# Editing a minibinder against a probable molybdenum cofactor guanylyltransferase

The target is a probable molybdenum cofactor guanylyltransferase from Chloroflexota.

Target sequence: METYPPTSAIVLAGGQSRRLGHDKRRLRLWGEAGPVLLEHVVGLLGQVCDEVIAVLNDAPEWVSLPARLVPDAYADGGSLGGIYSGLRAAQYSYALVVACDMPFLNLDLLRTMLARPRDYDVLVPQALEAGATRNQLGLETLHAIYGQGCLAPMRATLDQGRRQIAAFFPQVRVATLAPDEVRRYDPLGRSFLNVNTPEQAADASAWLERGA

Starting binder: SQFKDLDFDKVADKLGKALGAIRKGKKSPAINVVIYFAAFVGMDDDFDMAKYKTGKDLAKAMVKHMKDNLDEFDKFYKKNMPESKKQFDDFVRN

Folding the sequences together gives this model.
């Protein structure tokens, strides 16, 4: 079993989660008796990190979540604001950041990322296929590790009204995880799949039943 | 600007190959340079990377944007960390 320094996990659970009359954090992919999506993701993160922080603005609705609940400090900061808010509150020097809509996180991939020598400020996987062109040139910035050295550049970017996560990357040391490294642990790239709607949740549940 | 005399066509060709690989989910040794250009053009709210269908066309657009805005690029370059500057310099100057 690989060992690595103590690390925070941050799940981004605010912002767009409650759009259009549904709350994607409460999607059920594991039956009525199973966890909702946010609970599942927090559970996975707890297996690989020394604390779990959930960034959200409706803490009273989540008091039973086994995570430290942290508000998003930037109203219009998007995901970057959420990362900043969680990273600022984190008790360890590095934080694994994931979006709450990633039900298929691969623990072996996460462990290999966490074990990588920490001579970086950002460790970010390349996507196996860059289908979402708005996602910063195929970088999985919402499945990445950020060090405390990112805080000042993140804040400067947010204070300028910019919300692109990769906007500060030239100001810090960025290491990438190449696609062949990702494929070694997760050949189908399931780690980066997002589930946002009841239809996608139903499709994902059907997929899990066939794979079970 | 220290970049006014670059071979911008050659830079665009090299960047286009890197972007083409990245958009197909292939590794690229120039990924950090692609990030560098994307961060710069992202400072302009009117620059829409999604407008360009191929990595080659996007690379041409990003390099043209730098060439047309060298004063703003110099300000951007000045605040970047030394390793990012070195990676960029090595790429554009060969």
């Amino acid at each position: 079993m690989e060992t690595y320094p103590p690390t925070s996990a941050i799940v981004l659970a605010g912002g767009q989660s409650r759009r259009l009359g549904h709350d994607k954090r409460r999607l059920r992919l594991w039956g009525e008796a199973g966890p909702v999506l946010l609970e599942h993701v927090v559970g996975l993160l707890g297996q690989v990190c020394d604390e779990v922080i959930a960034v959200l603005n409706d803490a009273p609705e989540w008091v039973s979540l086994p995570a430290r609940l942290v508000p998003d400090a930037y109203a219009d900061g998007g995901s970057l604001g959420g990362i900043y808010s969680g990273l600022r509150a984190a008790q360890y020097s590095y934080a694994l950041v994931v979006a709450c809509d990633m039900p298929f996180l691969n623990l072996d991939l996460l462990r290999t990322m966490l074990a990588r020598p920490r001579d970086y400020d950002v460790l970010v996987p390349q996507a196996l296929e860059a289908g979402a062109t708005r996602n910063q040139l195929g970088l999985e910035t919402l499945h990445a590790i950020y060090g405390q050295g990112c805080l000042a550049p993140m804040r400067a970017t947010l204070d300028q009204g910019r919300r692109q996560i990769a906007a500060f990357f030239p100001q810090v040391r960025v290491a990438t995880l190449a696609p062949d490294e990702v494929r070694r642990y997760d050949p189908l790239g399931r780690s980066f799949l997002n589930v946002n709607t009841p239809e996608q949740a139903a499709d994902a549940s059907a997929w899990l039943e066939r794979g079970a | 600007s220290q970049f006014k005399d670059l071979d911008f066509d050659k830079v665009a060709d090299k960047l286009g190959k890197a972007l083409g690989a990245i958009r197909k989910g292939k590794k690229s040794p120039a990924i950090n340079v692609v990030i560098y250009f994307a961060a710069f053009v992202g400072m302009d709210d009117d620059f829409d990377m999604a407008k360009y269908k191929t990595g080659k066309d996007l690379a041409k657009a990003m390099v043209k944007h730098m060439k047309d805005n060298l004063d703003e690029f110099d300000k951007f370059y000045k605040k970047n960390m030394p390793e990012s500057k070195k990676q960029f310099d090595d790429f554009v100057r060969n």

All structures and binding outcomes here are a model's predictions, and none has been measured experimentally.

## S84→I

The binder's S84, in helix 5, rests against the target's P170 and hydrogen-bonds to its backbone. For S84→I, the model expects binding to hold. Isoleucine gives up the hydrogen bond but still meets the proline, so the hydroxyl appears dispensable. The starting binder remains the working design.

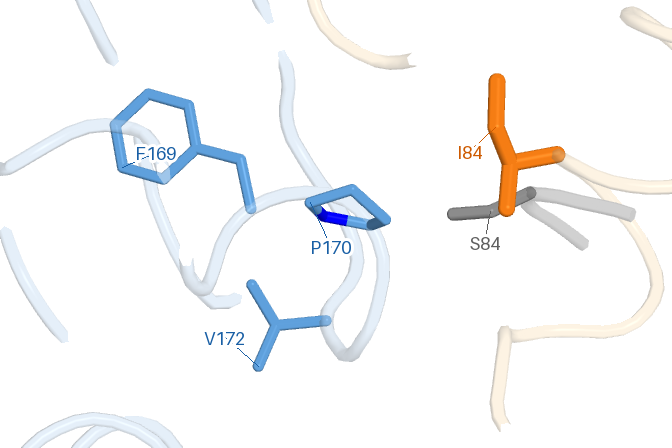
S84→I near the target's F169, P170 and V172, with the old side chain gray, the new one orange and target residues blue. The close-ups each come from a single predicted structure, whose polar contacts are dashed; the discussion ignores those that don't recur across predictions.

## R23→W

R23, in the binder's helix 1, only grazes the target's A130. Applied to the working design, R23→W is predicted to favor binding, and it is carried forward. Tryptophan lies against the target's Q136 and hydrogen-bonds to its backbone, while the binder's K27 gains a salt bridge to target E181. A broad, rigid ring probably suits this loop better than a flexible arginine.

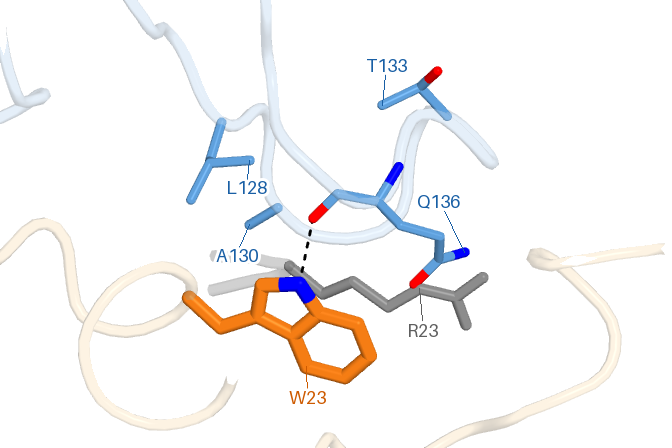
R23→W near the target's L128, A130, T133 and Q136.

## K79→S

K79, in the binder's helix 4, brushes the target's Q160 and Q171. With K79→S, predicted affinity holds steady, and the edit is not kept. Serine still skims Q171, and the pose shifts, trading some contacts for others. The lysine seems too peripheral to matter much.

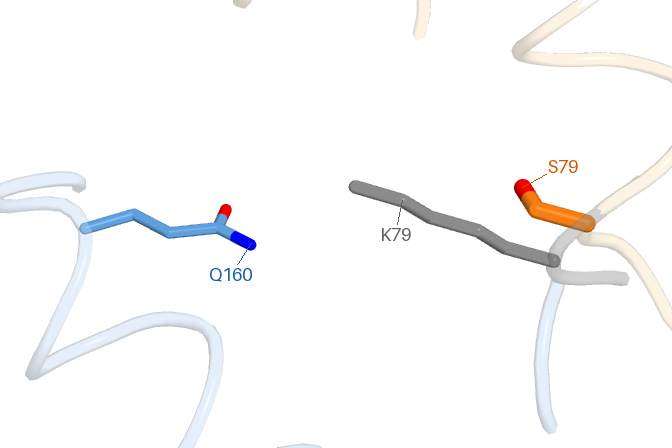
K79→S near the target's Q160.

## N80→R

The binder's loop residue N80 leans on the target's P170. As for N80→R, predicted binding suffers, so asparagine stays. Arginine still reaches P170, but the neighboring binder residue M81 loses its backbone hydrogen bond to that proline. The edit may unsettle how the loop sits.

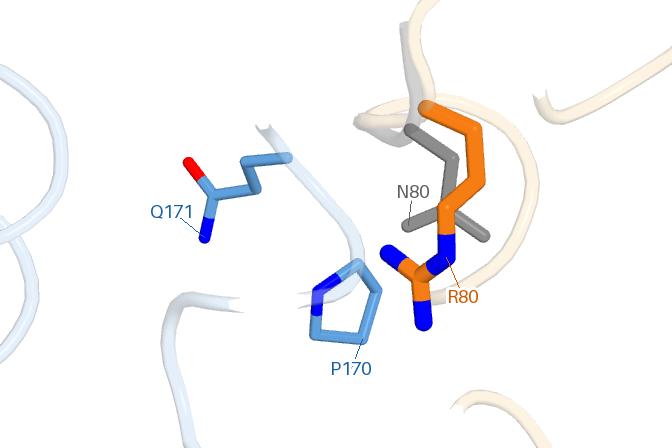
N80→R near the target's P170 and Q171.

## I35→K

I35, in the binder's helix 2, nestles against the target's L139 and F169. The I35→K variant is predicted to bind far more loosely than the working design and is dropped. The model cannot place it on the target with confidence, probably because burying a charge against these hydrophobic residues is costly.

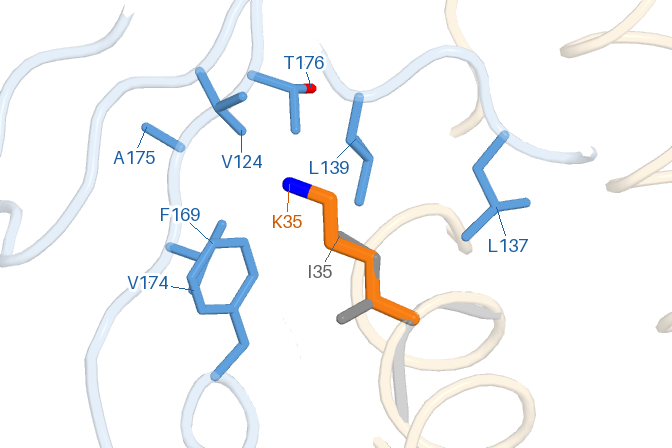
I35→K laid onto the earlier design's pose, near target residues including L137, L139, F169 and V174.

## G25→T

G25, in a binder loop, makes a backbone-to-backbone hydrogen bond with the target's D180. G25→T greatly weakens predicted binding and is discarded. Threonine presses against target P179 instead, and the binder's K27 loses its salt bridge to E181. Glycine may allow a close approach or a backbone turn that a branched side chain hinders.

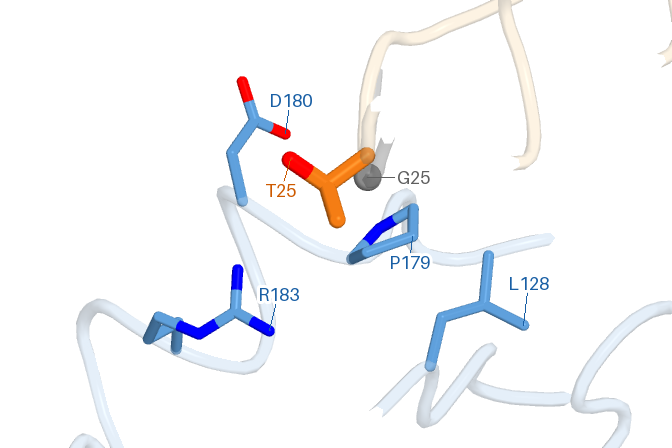
G25→T near the target's L128, P179, D180 and R183.

## I35→V

This edit shortens the binder's I35, which touches target L139 and F169, by one carbon. For I35→V, the model expects binding to fall sharply, so isoleucine stays. Valine keeps F169 but no longer reaches L139. Elsewhere, the binder's M81 loses its hold on target P170 and R173, and a K26 salt bridge to target D180 replaces the one from K27 to E181. Taken with the lysine result, this suggests the site needs a side chain that is both nonpolar and long enough to fill it.

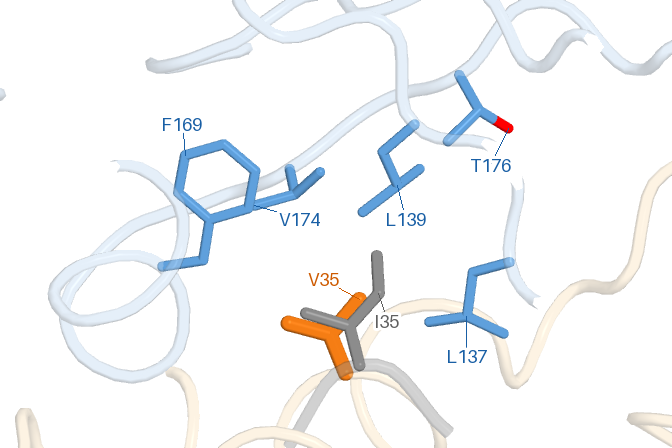
I35→V near the target's L137, L139, F169, V174 and T176.

## M81→S

The binder's loop residue M81 lies along target Q171, V172 and R173, its backbone hydrogen-bonded to that of P170. Applied to the working design, M81→S favors binding in the prediction and joins R23→W. Serine lets go of R173, keeps the other contacts and adds a hydrogen bond to the V172 backbone, which a small polar side chain is well suited to reach.

The pose also shifts. The binder's W23 settles against target A130 and G131 and forms a backbone hydrogen bond with A130, while G25 loses its bond to D180, K27 its salt bridge and V34 its contact with target L137. The gain may therefore owe something to the new seating as well.

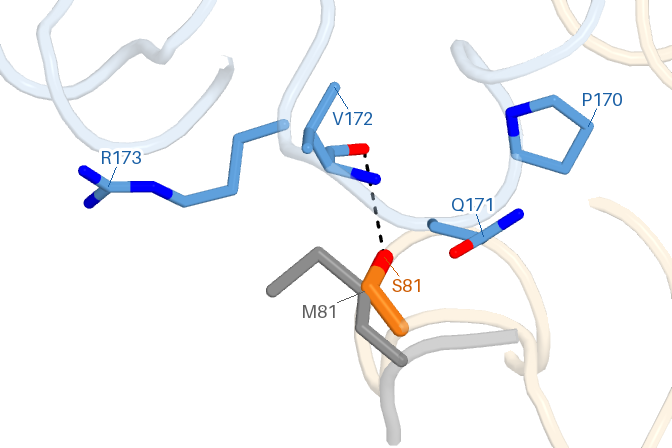
M81→S near the target's P170, Q171, V172 and R173.

## K27→H

The binder's loop residue K27 now rests on the target's A178. With K27→H, computed affinity is about level, and lysine stays. Histidine covers A178 too, although W23 loses its backbone bond to target A130. In this pose, the position seems not to need a full positive charge.

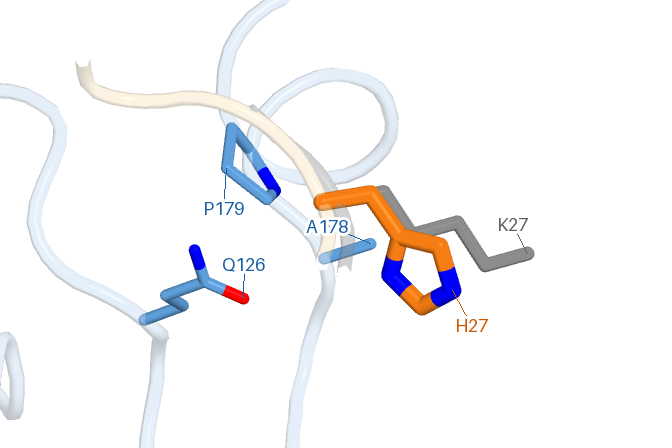
K27→H near the target's Q126, A178 and P179.

## S84→A

The binder's S84 still touches target P170 and hydrogen-bonds to its backbone. As for S84→A, predicted binding is essentially unaffected, and the edit is set aside. Alanine keeps the contact without the hydrogen bond, and the binder's M49 loses a backbone bond to target Q136. As with isoleucine, touching the proline appears sufficient.

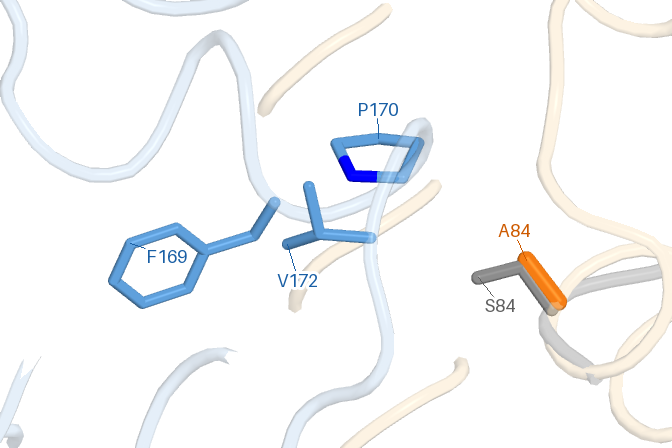
S84→A near the target's F169, P170 and V172.

## E83→A

E83, in the binder's helix 5, lies against the target's R173. The E83→A variant is predicted to be on par with the working design and is not adopted. Alanine makes no lasting contact with the target, so the glutamate probably contributes little, despite facing an opposite charge.

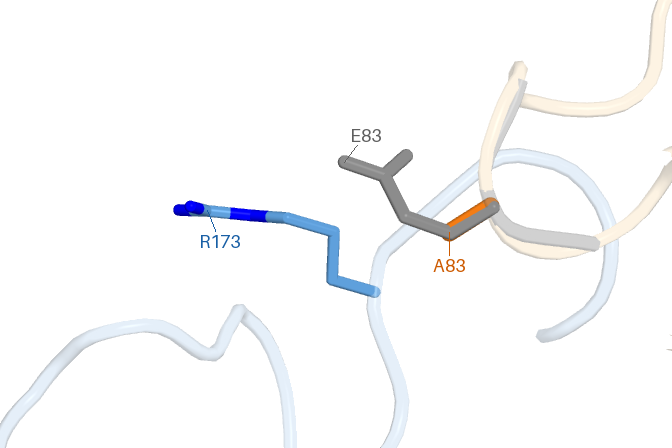
E83→A near the target's R173.

## F76→M

F76, in the binder's helix 4, also sits against target P170. F76→M leaves predicted binding much as it is, and phenylalanine stays. Methionine has no stable contact with the target. The binder's W23 slips from target A130 and A132 toward R134, while V34 and G42 pick up target L137 and Q164. These gains may offset the losses.

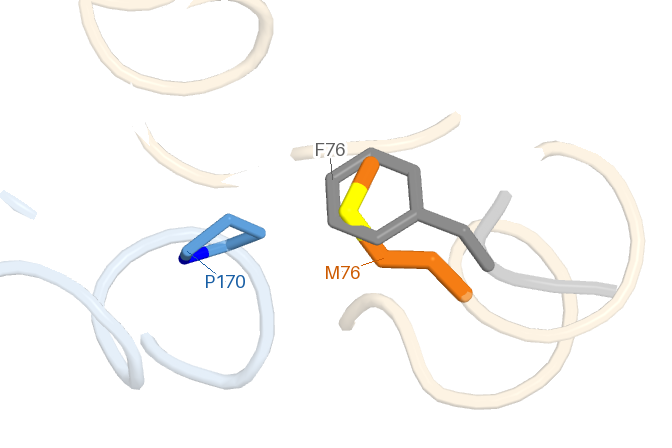
F76→M near the target's P170.

## N80→H

Here histidine replaces the binder's N80, which leans on target P170. For N80→H, the model expects binding to fall, and the edit is dropped. Histidine keeps the proline contact, but the binder's W23 pulls away from target A130 and G131. Its V34, M43 and K79 meanwhile gain contacts with target L137, R162 and Q171. With changes running both ways, the cause is unclear.

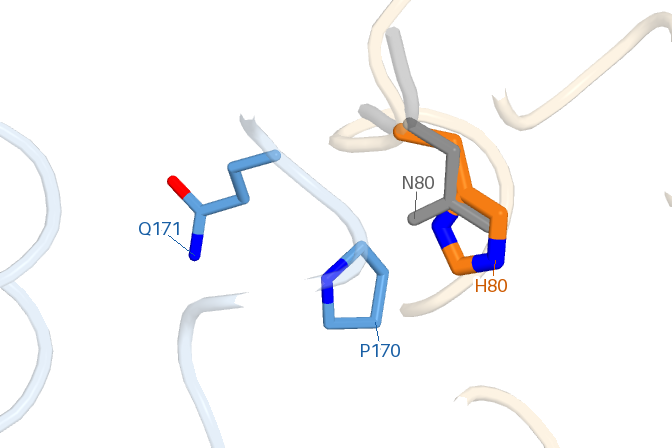
N80→H near the target's P170 and Q171.

## N80→S

This edit puts a smaller polar residue at the binder's N80, beside target P170. Applied to the working design, N80→S is predicted to be neutral and is not kept. Serine only skims the proline, and the binder's W23 and M49 lose backbone bonds to target A130 and Q136. Close packing at position 80 seems unnecessary.

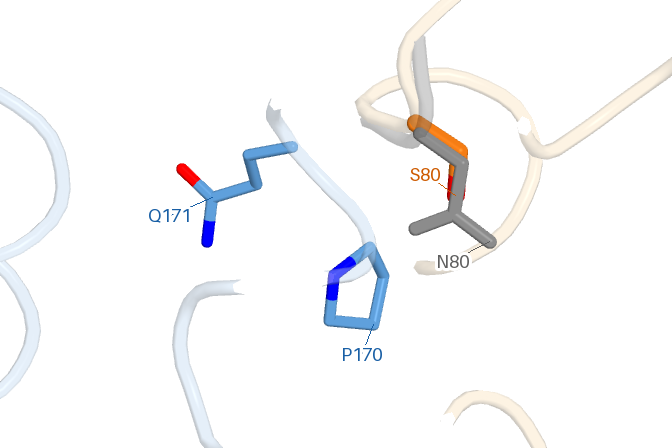
N80→S near the target's P170 and Q171.

## M43→Q

M43, in the binder's helix 2, makes only glancing contact with the target's R162. With M43→Q, predicted affinity holds steady, so methionine stays. Glutamine sits more fully against the arginine, but this probably exposed contact seems to be worth little.

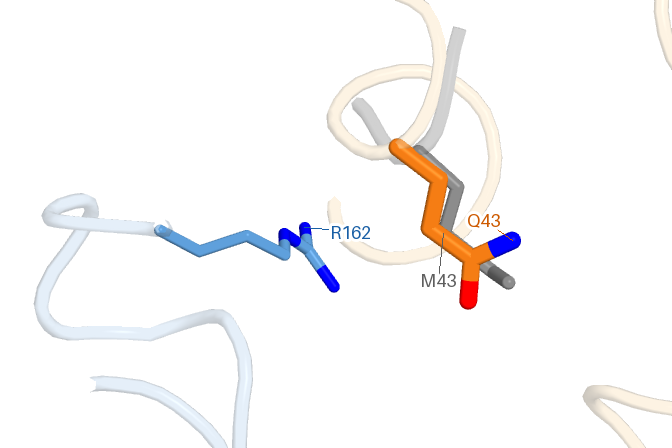
M43→Q near the target's R162.

## N80→F

An aromatic ring now replaces the binder's N80 against target P170. As for N80→F, modelled binding is about unchanged, and the working design stands. Phenylalanine meets the proline and the pose shifts, with much the same gains and losses as histidine produced. Neither those contacts nor bulk alone can therefore explain why histidine and arginine fare worse.

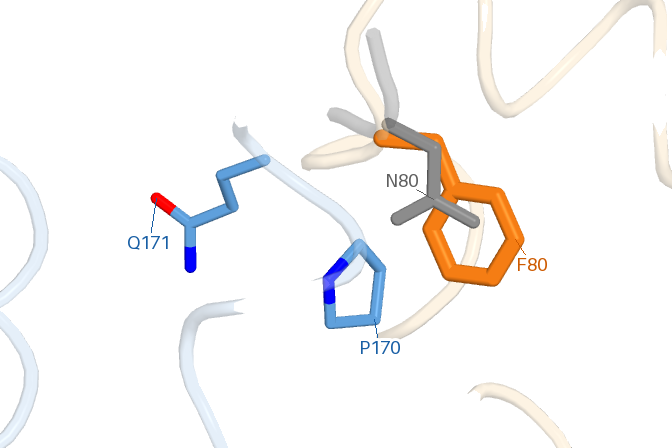
N80→F near the target's P170 and Q171.

## I22→H

I22, in the binder's helix 1, lightly touches the target's Q126, A130, L137 and G138. The I22→H variant is predicted to bind far more loosely and is discarded. Histidine hydrogen-bonds to Q126 and the L137 backbone and presses against Q126 and G138, while the binder's M49 gains contact with L137. However, the binder's W23, K26 and K27 lose contacts with target Q136, Q126 and A178, respectively. The polar ring probably makes its own bonds at the cost of displacing its neighbors.

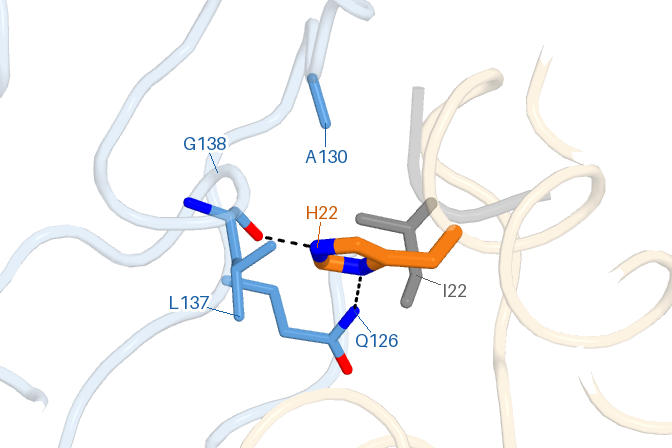
I22→H near the target's Q126, A130, L137 and G138.

## The resulting design

The best design carries R23→W and M81→S. It is predicted to bind far better than the starting binder, with a confidently modelled interface.

Final binder: SQFKDLDFDKVADKLGKALGAIWKGKKSPAINVVIYFAAFVGMDDDFDMAKYKTGKDLAKAMVKHMKDNLDEFDKFYKKNSPESKKQFDDFVRN

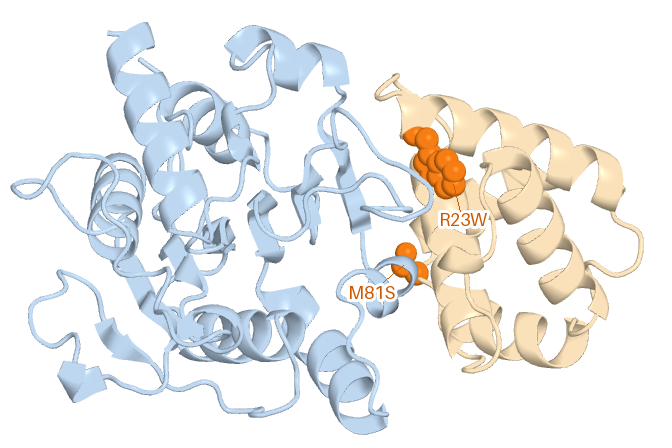
The whole final complex, target pale blue and binder pale orange, with side chains that differ from the start as orange spheres.

## What this target wants from a binder

The predictions favor a hydrophobic center on the binder's helix 2, with isoleucine at 35 spanning target L139 and F169. The binder's I31, N32, Y36, A38 and A39 make contacts around it, though none was varied. On one side, the model prefers tryptophan at binder position 23, against the target loop from A130 to Q136. On the other, it prefers a small hydrogen-bonding serine at 81, along the target backbone from P170 to V172.

Binder positions 27, 43, 76, 79, 83 and 84 accept the substitutions tried without predicted gain. Position 80 tolerates serine or phenylalanine, but arginine and histidine are disfavored. Above all, the predictions argue against charging or shortening I35, putting a branched residue in place of G25, or replacing I22 with a polar ring, even one that makes new hydrogen bonds.